# Fitting an antibody to a Nitrospira DUF5615 protein

The starting design is an antibody Fv that sits against helices and neighbouring loops of a DUF5615 domain-containing protein from Nitrospira sp.

Target: MRARGIDAHNVYDLRQQGWSDAALLQSSAANGRVFVTHNIRDFMALHHTYLAQGRFHAGIVVTPMRPIGTLLTRLMTLHETTTVEEMSNTLRFL

Starting design: VH: QVQLQQSGAELARPGASVKLSCKATGYTSPEDIAQWVKQRPGQGMEWIGAISVNTGQTRYTQKFKGKATLTADKSSSTAFMQLRSLASEDSAVYYCARPDTDDDYFYWLYWGQGTTLTVSS VL: QAVVTQESALTTSPGETVTLTCRSSTGAVTTSNYPNWVQEKPDHLFTGLIGGTSNRAPGVPARFSGSLIGDKAALTITGAQTEDEAIYFCALSLGYTWVFGGGTKLTVL

Predicted starting complex, target first:
């Protein structure tokens, strides 16, 4: 099963409602969506917690702040070159 | 209120395959993760692996890669485990378990009744 | 290869306090191992009691408590009752896999 796209508006709205990083990751994981973040430290910790607990996520992509066009191009390339299975339960840097 | 119903006892010959099932009812956890455990007398319990019923993602302990295949049917909240190339050491009671993932603490909360597999020559 | 060790059997009496322990061959047990305690009653009736070291599952009597004592996870039953006679397993997350102890058979008189 291929990973679904990312809804940046939905993540923003949920953060405005006070959702924690853990709740955001749980939501993306439940929907089979790759989670994209700039927060390397917190999501590295969450990634290892998920592995230790035997939980699943569809993949975490850590990226620096980038112009939106550059980010979308790199995400599209990742989508085209990486299977759902290869992304599952991994943390990757873009 | 949460119930995990496992399939009935199996009697199999060496070299055969069996498919065990585990259906959850009353289970509403945000992450439906079915975990599988093997228990043999005198050898304790071994974690085989887990499957996300919602997404089909799997994880296996290295020992059970190639032996066990986990699948799931999301619409019925049912997890399946196929065991292939059966041998006498596969004779055991197999349990499924599900966590409460509303809370990060309870990974071994709900258990099925177990399925006894006997592999006889 | 990692081994989780529990007492094979313990005997107590109604009203007594008993502590079961859970040791890891890889080192001290910490909260990062997510100790879970599971009760097995006759006819393969398994239920979760304690998760994440000390968190009691809903409906589990207050006499059950989980903790870390020294290098081990511990399950304490304060004021044991006859219905507490069961086998108690601990499970630890070690090396991103779950490892179960051999179980402690608790006899209550």
């Amino acid at each position: 099963m291929r990973a679904r796209g990312i809804d940046a508006h939905n993540v923003y709205d949920l953060r405005q409602q006070g959702w924690s990083d853990a709740a955001l990751l749980q939501s993306s994981a439940a929907n089979g969506r790759v989670f994209v973040t700039h927060n390397i430290r917190d999501f590295m910790a969450l990634h290892h917690t998920y592995l230790a607990q035997g939980r699943f996520h569809a993949g975490i992509v850590v990226t620096p702040m980038r112009p939106i066009g550059t980010l979308l191009t790199r995400l599209m390339t990742l989508h085209e070159t990486t299977t759902v299975e290869e992304m599952s339960n991994t943390l990757r840097f873009l | 209120q949460v119930q995990l119903q496992q399939s009935g006892a199996e009697l199999a010959r060496p070299g055969a395959s069996v498919k065990l099932s585990c259906k959850a009812t009353g289970y509403t956890s945000p992450e439906d993760i079915a975990q599988w455990v093997k228990q043999r007398p005198g050898q304790g319990m071994e974690w085989i692996g887990a499957i996300s019923v919602n997404t089909g993602q799997t994880r296996y302990t290295q020992k059970f890669k190639g032996k066990a295949t986990l699948t799931a049917d999301k619409s019925s909240s049912t997890a399946f485990m196929q065991l292939r190339s059966l041998a006498s050491e596969d004779s055991a009671v197999y349990y499924c378990a599900r966590p409460d993932t509303d809370d990060d603490y309870f990974y071994w909360l709900y258990w099925g009744q177990g399925t006894t597999l006997t592999v006889s020559s | 290869q990692a081994v989780v060790t529990q007492e094979s059997a313990l005997t107590t009496s109604p009203g007594e306090t008993v502590t079961l322990t859970c040791r890891s061959s890889t080192g001290a047990v910490t909260t990062s191992n997510y100790p879970n305690w599971v009760q097995e009653k006759p006819d393969h009736l398994f239920t979760g009691l304690i998760g994440g070291t000390s968190n009691r599952a809903p409906g589990v009597p207050a006499r059950f408590s989980g903790s870390l004592i020294g290098d081990k996870a511990a399950l304490t039953i304060t004021g044991a009752q006859t219905e507490d006679e069961a086998i108690y397993f601990c499970a630890l997350s070690l090396g991103y896999t779950w490892v179960f102890g051999g179980g402690t058979k608790l006899t209550v008189l």

All structures and binding changes here are computed, and none is confirmed by measurement. Binder residues are marked heavy or light and numbered sequentially along each chain. Unmarked residues belong to the target.

Heavy I33, A50, S52, Q57 and R59 gather around the target's F56, while heavy E31 forms a salt bridge with R55. Light Y34, S93, Y96 and W98 meet the helix ending in the target's L51, A52 and Q53. Each variant is compared with the reference, the best design so far.

## Variant 1

Problem: Are P to I at heavy position 30 and Y to E at light position 96 a help, a hindrance, or neither for binding?

Solution: A predicted help, and both enter the reference. The proline only grazes Q26 and A30, whereas isoleucine rests against them. The glutamate keeps the tyrosine's contact with L51 but loses A52 and the hydrogen bond to H48. Better packing may explain the gain, though this pair alone cannot assign credit.

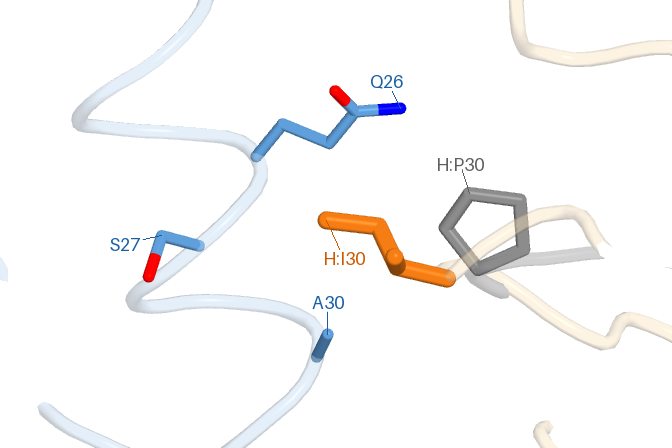
P to I at heavy position 30, with the old side chain gray, the new one orange, and target Q26, S27 and A30 blue. Dashes in these pictures mark polar contacts in a single prediction; a bond that most other predictions lack is treated as absent in the text.

## Variant 2

Problem: Do Q to F at heavy position 57 and S to M at light position 93 render the binder less effective?

Solution: Yes, far less effective in the prediction, so the reference stands. The glutamine hydrogen-bonds to S88 and the H57 backbone, and the serine to the A52 backbone. Bulkier, nonpolar replacements probably suit these sites poorly, but the variant has no reliable pose to inspect.

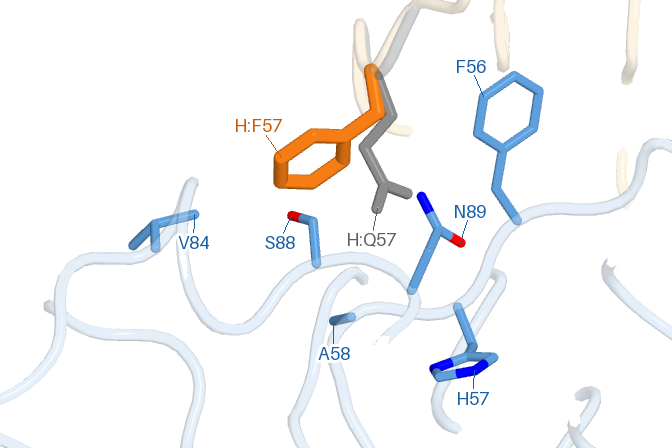
Q to F at heavy position 57, laid onto the earlier design's pose, with target F56, H57 and S88.

## Variant 3

Problem: Would D to N at heavy position 32 and T to I at heavy position 58 tighten or loosen the grip?

Solution: Tighten it, as modelled, and both are carried forward. Before and after, heavy position 32 makes no lasting target contact and heavy position 58 only brushes F56, so their contacts do not explain the gain. The effect may be indirect: among other shifts, heavy N54 now hydrogen-bonds to the A30 backbone, and light Y34 to T49.

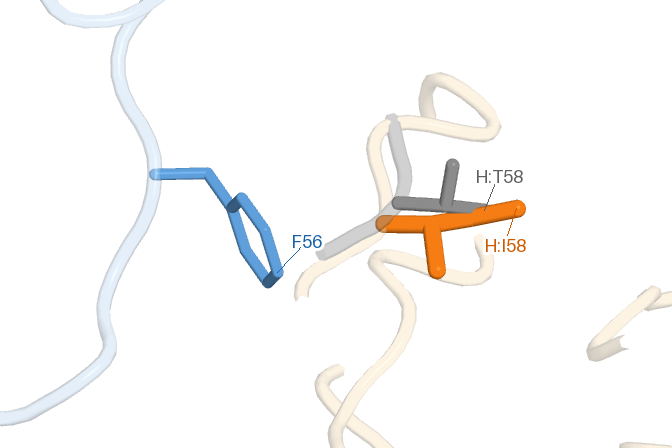
T to I at heavy position 58, with target F56.

## Variant 4

Problem: If the binder carried Y to H at light position 34, would binding get stronger?

Solution: No, it is predicted to weaken, and the tyrosine stays. Tyrosine lies across T49, A52 and Q53 and hydrogen-bonds to T49. Histidine touches and bonds to Q53 alone, suggesting that its smaller ring cannot span the helix end.

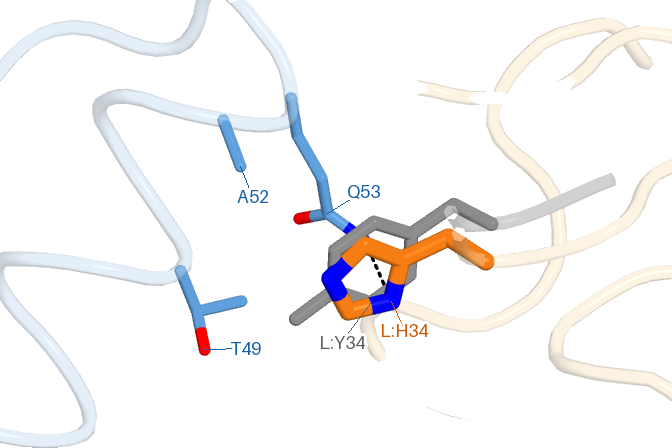
Y to H at light position 34, with target T49, A52 and Q53.

## Variant 5

Problem: Would I to L at heavy position 30 with Y to Q at heavy position 107 make a stronger or weaker candidate?

Solution: Neither; predicted binding is about equal, and the reference is unchanged. Leucine preserves nonpolar packing at Q26 and also meets A30. Glutamine stays against Q53 but gives up the tyrosine's hydrogen bonds to the Q53 and G54 backbone. Either those bonds matter little or the mutations offset each other.

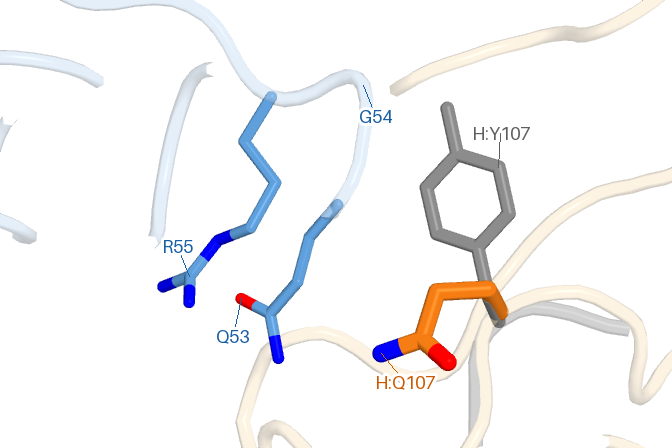
Y to Q at heavy position 107, with target Q53, G54 and R55.

## Variant 6

Problem: What is the verdict on A to S at heavy position 50 with Y to N at light position 34: help, hindrance, or neither?

Solution: A hindrance to predicted binding, so neither is kept. Serine touches F56 as alanine does, but asparagine loses T49 and A52 and scarcely reaches Q53. That echoes the histidine result, although a polar group beside F56 could also carry a cost.

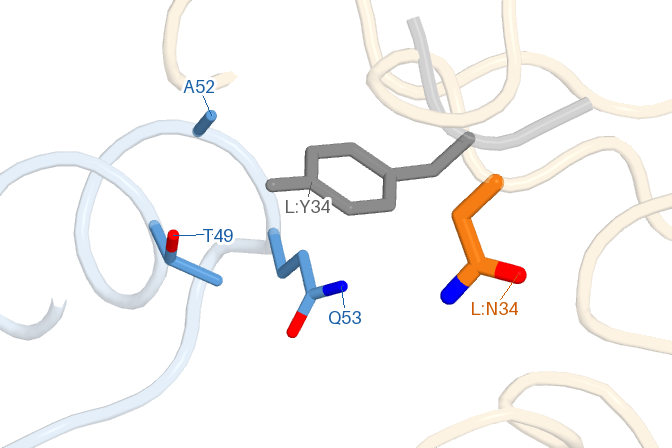
Y to N at light position 34, with target T49, A52 and Q53.

## Variant 7

Problem: Does I to P at heavy position 30 make the binder less effective?

Solution: Yes, computed binding is far poorer, and isoleucine is retained. Restoring the original proline removes a side chain that leans on Q26, and no dependable pose emerges. Lost packing or a constrained loop backbone could be responsible. This lone reversal supports a role for isoleucine in the first variant's gain.

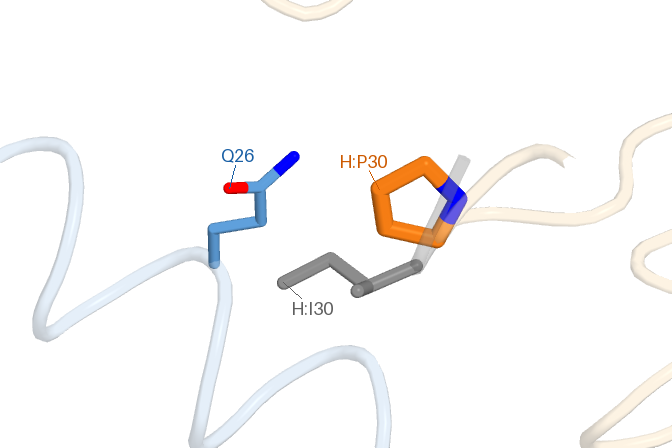
I to P at heavy position 30, with target Q26.

## Variant 8

Problem: Would I to V at heavy position 33 and Y to H at light position 34 tighten or loosen the hold?

Solution: Loosen it greatly, by prediction, and both are dropped. Heavy I33 lies against R55 and F56, which the shorter valine may struggle to reach. Histidine is already unfavorable alone, so the pair may weaken both chains' footing, but the variant's placement is too uncertain to tell.

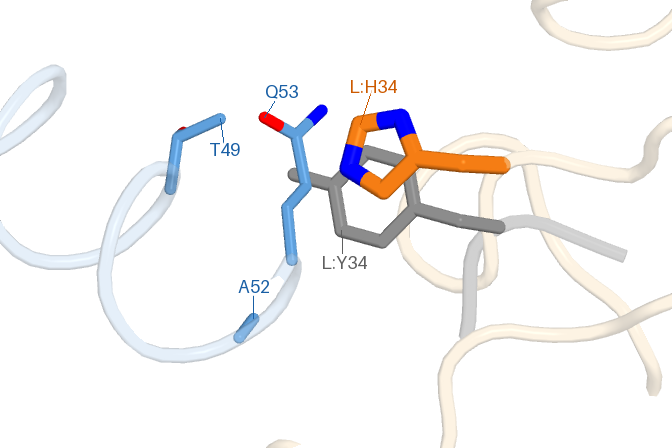
Y to H at light position 34, with target T49, A52 and Q53.

## Variant 9

Problem: With S to R at light position 93, would binding get stronger?

Solution: No, it is expected to weaken sharply, so serine remains. Serine hydrogen-bonds to the A52 backbone, while the arginine variant cannot be placed with confidence. Together with the earlier methionine variant, this suggests there is little room for a long side chain.

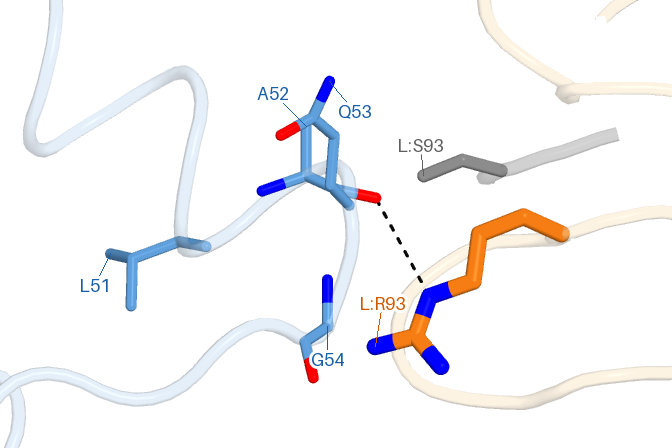
S to R at light position 93, with target L51, A52, Q53 and G54.

## Variant 10

Problem: Would Y to M at heavy position 107 give a stronger or weaker candidate?

Solution: Stronger, the prediction suggests, and methionine joins the reference. It gives up the tyrosine's backbone hydrogen bonds and G54 contact, keeps Q53 and reaches R55, which heavy T101 now touches too. A flexible, nonpolar chain may fit the hydrocarbon stems of Q53 and R55 better than a rigid ring or a polar glutamine.

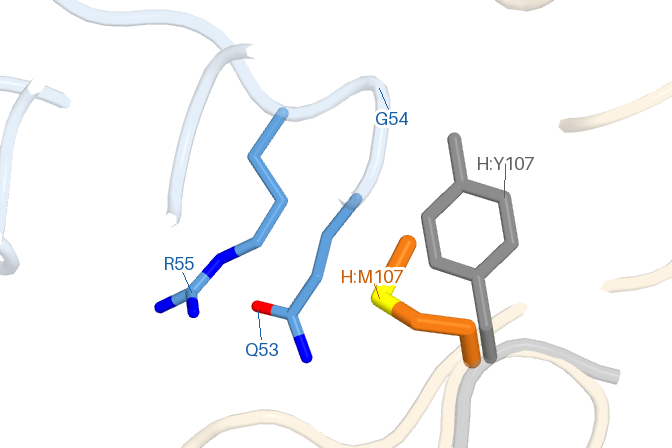
Y to M at heavy position 107, with target Q53, G54 and R55.

## Variant 11

Problem: Is R to E at heavy position 59 a help, a hindrance, or neither?

Solution: A large predicted hindrance, and arginine stays. It stretches along L51, G54 and F56 and hydrogen-bonds to the R55 backbone. Glutamate is shorter, oppositely charged and unable to donate such a bond from its side chain. Without a trustworthy pose, any of these could be the cause.

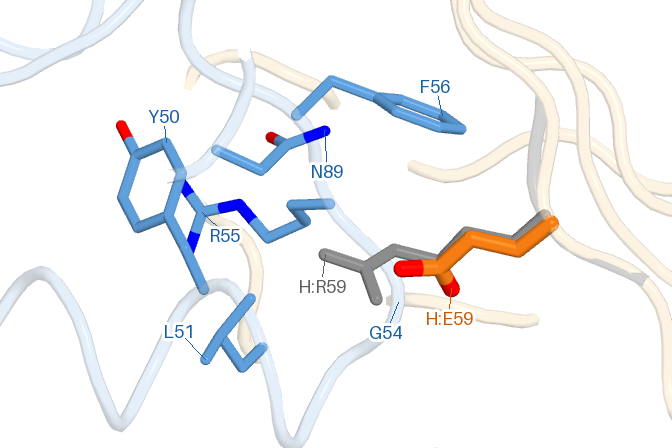
R to E at heavy position 59, laid onto the earlier design's pose, with target L51, G54, R55 and F56.

## Variant 12

Problem: Do T to V at heavy position 101 and L to A at heavy position 109 render the binder less effective?

Solution: No, about equally effective as computed, and neither is adopted. Valine keeps the R55 contact but loses the hydrogen bonds to Q26. Heavy F106 replaces heavy M107 against the target's Q53 and R55, perhaps compensating. Neither residue at heavy position 109 steadily touches the target.

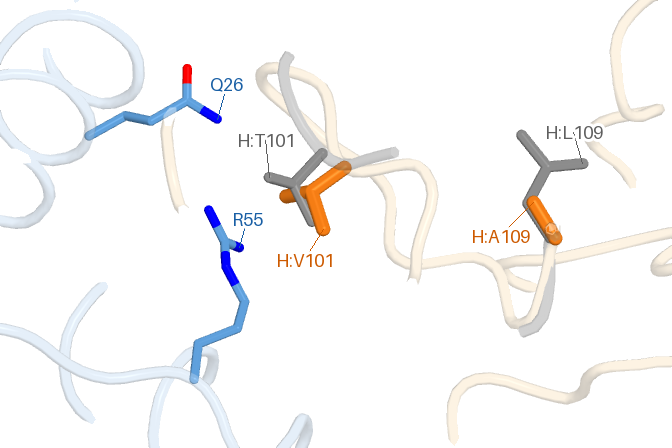
T to V at heavy position 101 and L to A at heavy position 109, with target Q26 and R55.

## Variant 13

Problem: Would R to Q at heavy position 59 and Y to N at light position 34 tighten or loosen the grip?

Solution: The modelled grip loosens greatly, so the reference holds. Both mutations shorten side chains that cover broad patches, arginine around F56 and tyrosine from T49 to Q53. The smaller amides probably lack that reach, though no convincing pose is available to show it.

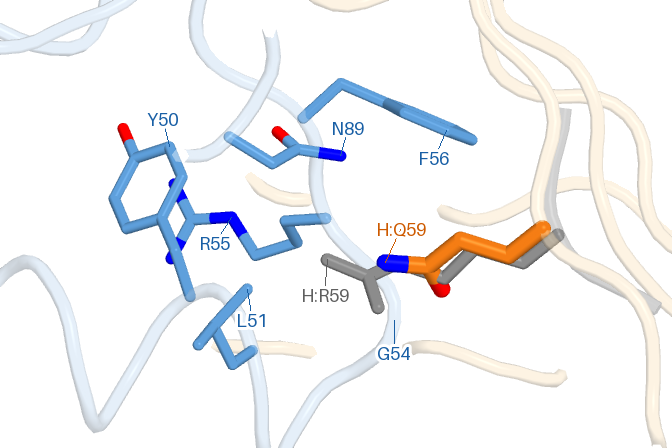
R to Q at heavy position 59, with target L51, G54, R55 and F56.

## Variant 14

Problem: If the binder carried just T to V at heavy position 101, would binding get stronger?

Solution: No, predicted binding stays about the same, and threonine is kept. Again valine touches R55 without bonding to Q26, and heavy F106 takes over from heavy M107. The rearrangement therefore needs no mutation at heavy position 109, and the threonine's hydrogen bonds appear replaceable.

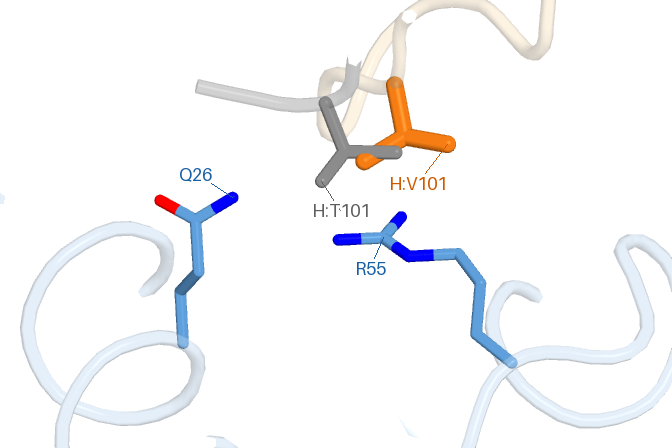
T to V at heavy position 101, with target Q26 and R55.

## Variant 15

Problem: Would Q to L at heavy position 57 with W to I at light position 98 be a stronger or weaker candidate?

Solution: Weaker, by prediction, and both are set aside. Leucine touches F56 and S88 but loses the glutamine's hydrogen bonds. Isoleucine merely skims A52, whereas tryptophan rests on Q53 and bonds to its backbone. Each mutation removes a hydrogen-bond donor, and either could account for the decline.

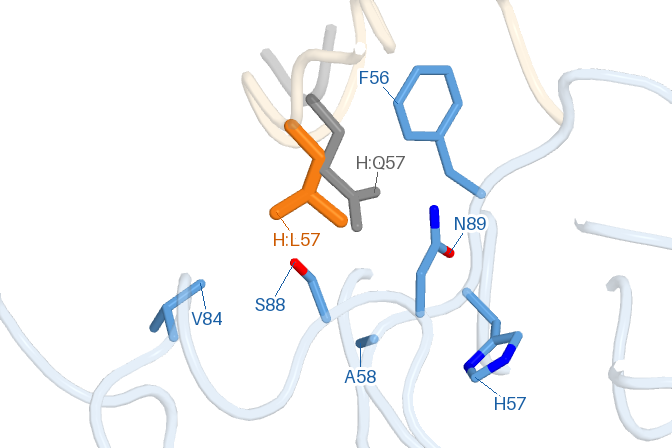
Q to L at heavy position 57, with target F56, H57 and S88.

## The final design

The best design is variant 10, predicted to bind far better than the start, with moderate confidence in its modelled interface. It carries P to I at position 30, D to N at 32, T to I at 58 and Y to M at 107 in the heavy chain, plus Y to E at light position 96.

Final sequence: VH: QVQLQQSGAELARPGASVKLSCKATGYTSIENIAQWVKQRPGQGMEWIGAISVNTGQIRYTQKFKGKATLTADKSSSTAFMQLRSLASEDSAVYYCARPDTDDDYFMWLYWGQGTTLTVSS VL: QAVVTQESALTTSPGETVTLTCRSSTGAVTTSNYPNWVQEKPDHLFTGLIGGTSNRAPGVPARFSGSLIGDKAALTITGAQTEDEAIYFCALSLGETWVFGGGTKLTVL

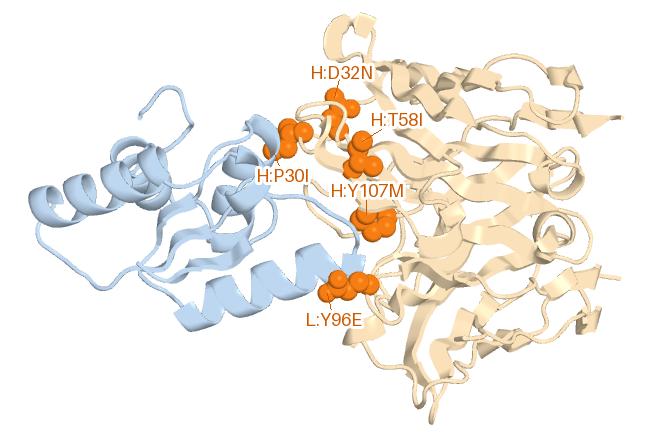
The whole final complex, with the target pale blue, the binder pale orange, and side chains that differ from the start as orange spheres.

## What does this target want from a binder?

Around R55 and F56, the predictions favor nonpolar packing from heavy I33 and M107, alongside a long hydrogen-bond donor in heavy R59. Heavy Q57 adds polar contacts, though it is only changed in pairs, and the heavy E31 salt bridge persists untested.

At the helix end from T49 to Q53, they favor a large, hydroxyl-bearing ring at light position 34 and a small polar residue at light position 93, probably supported by light W98. Near Q26 and A30, they favor isoleucine, or perhaps leucine, at heavy position 30. Heavy position 101 accepts threonine or valine.

The predictions argue against proline at heavy position 30, charge reversal at heavy position 59, smaller residues at light position 34 and long ones at light position 93. Hydrogen bonds need not all be preserved: at heavy position 107, the favored side chain trades them for packing.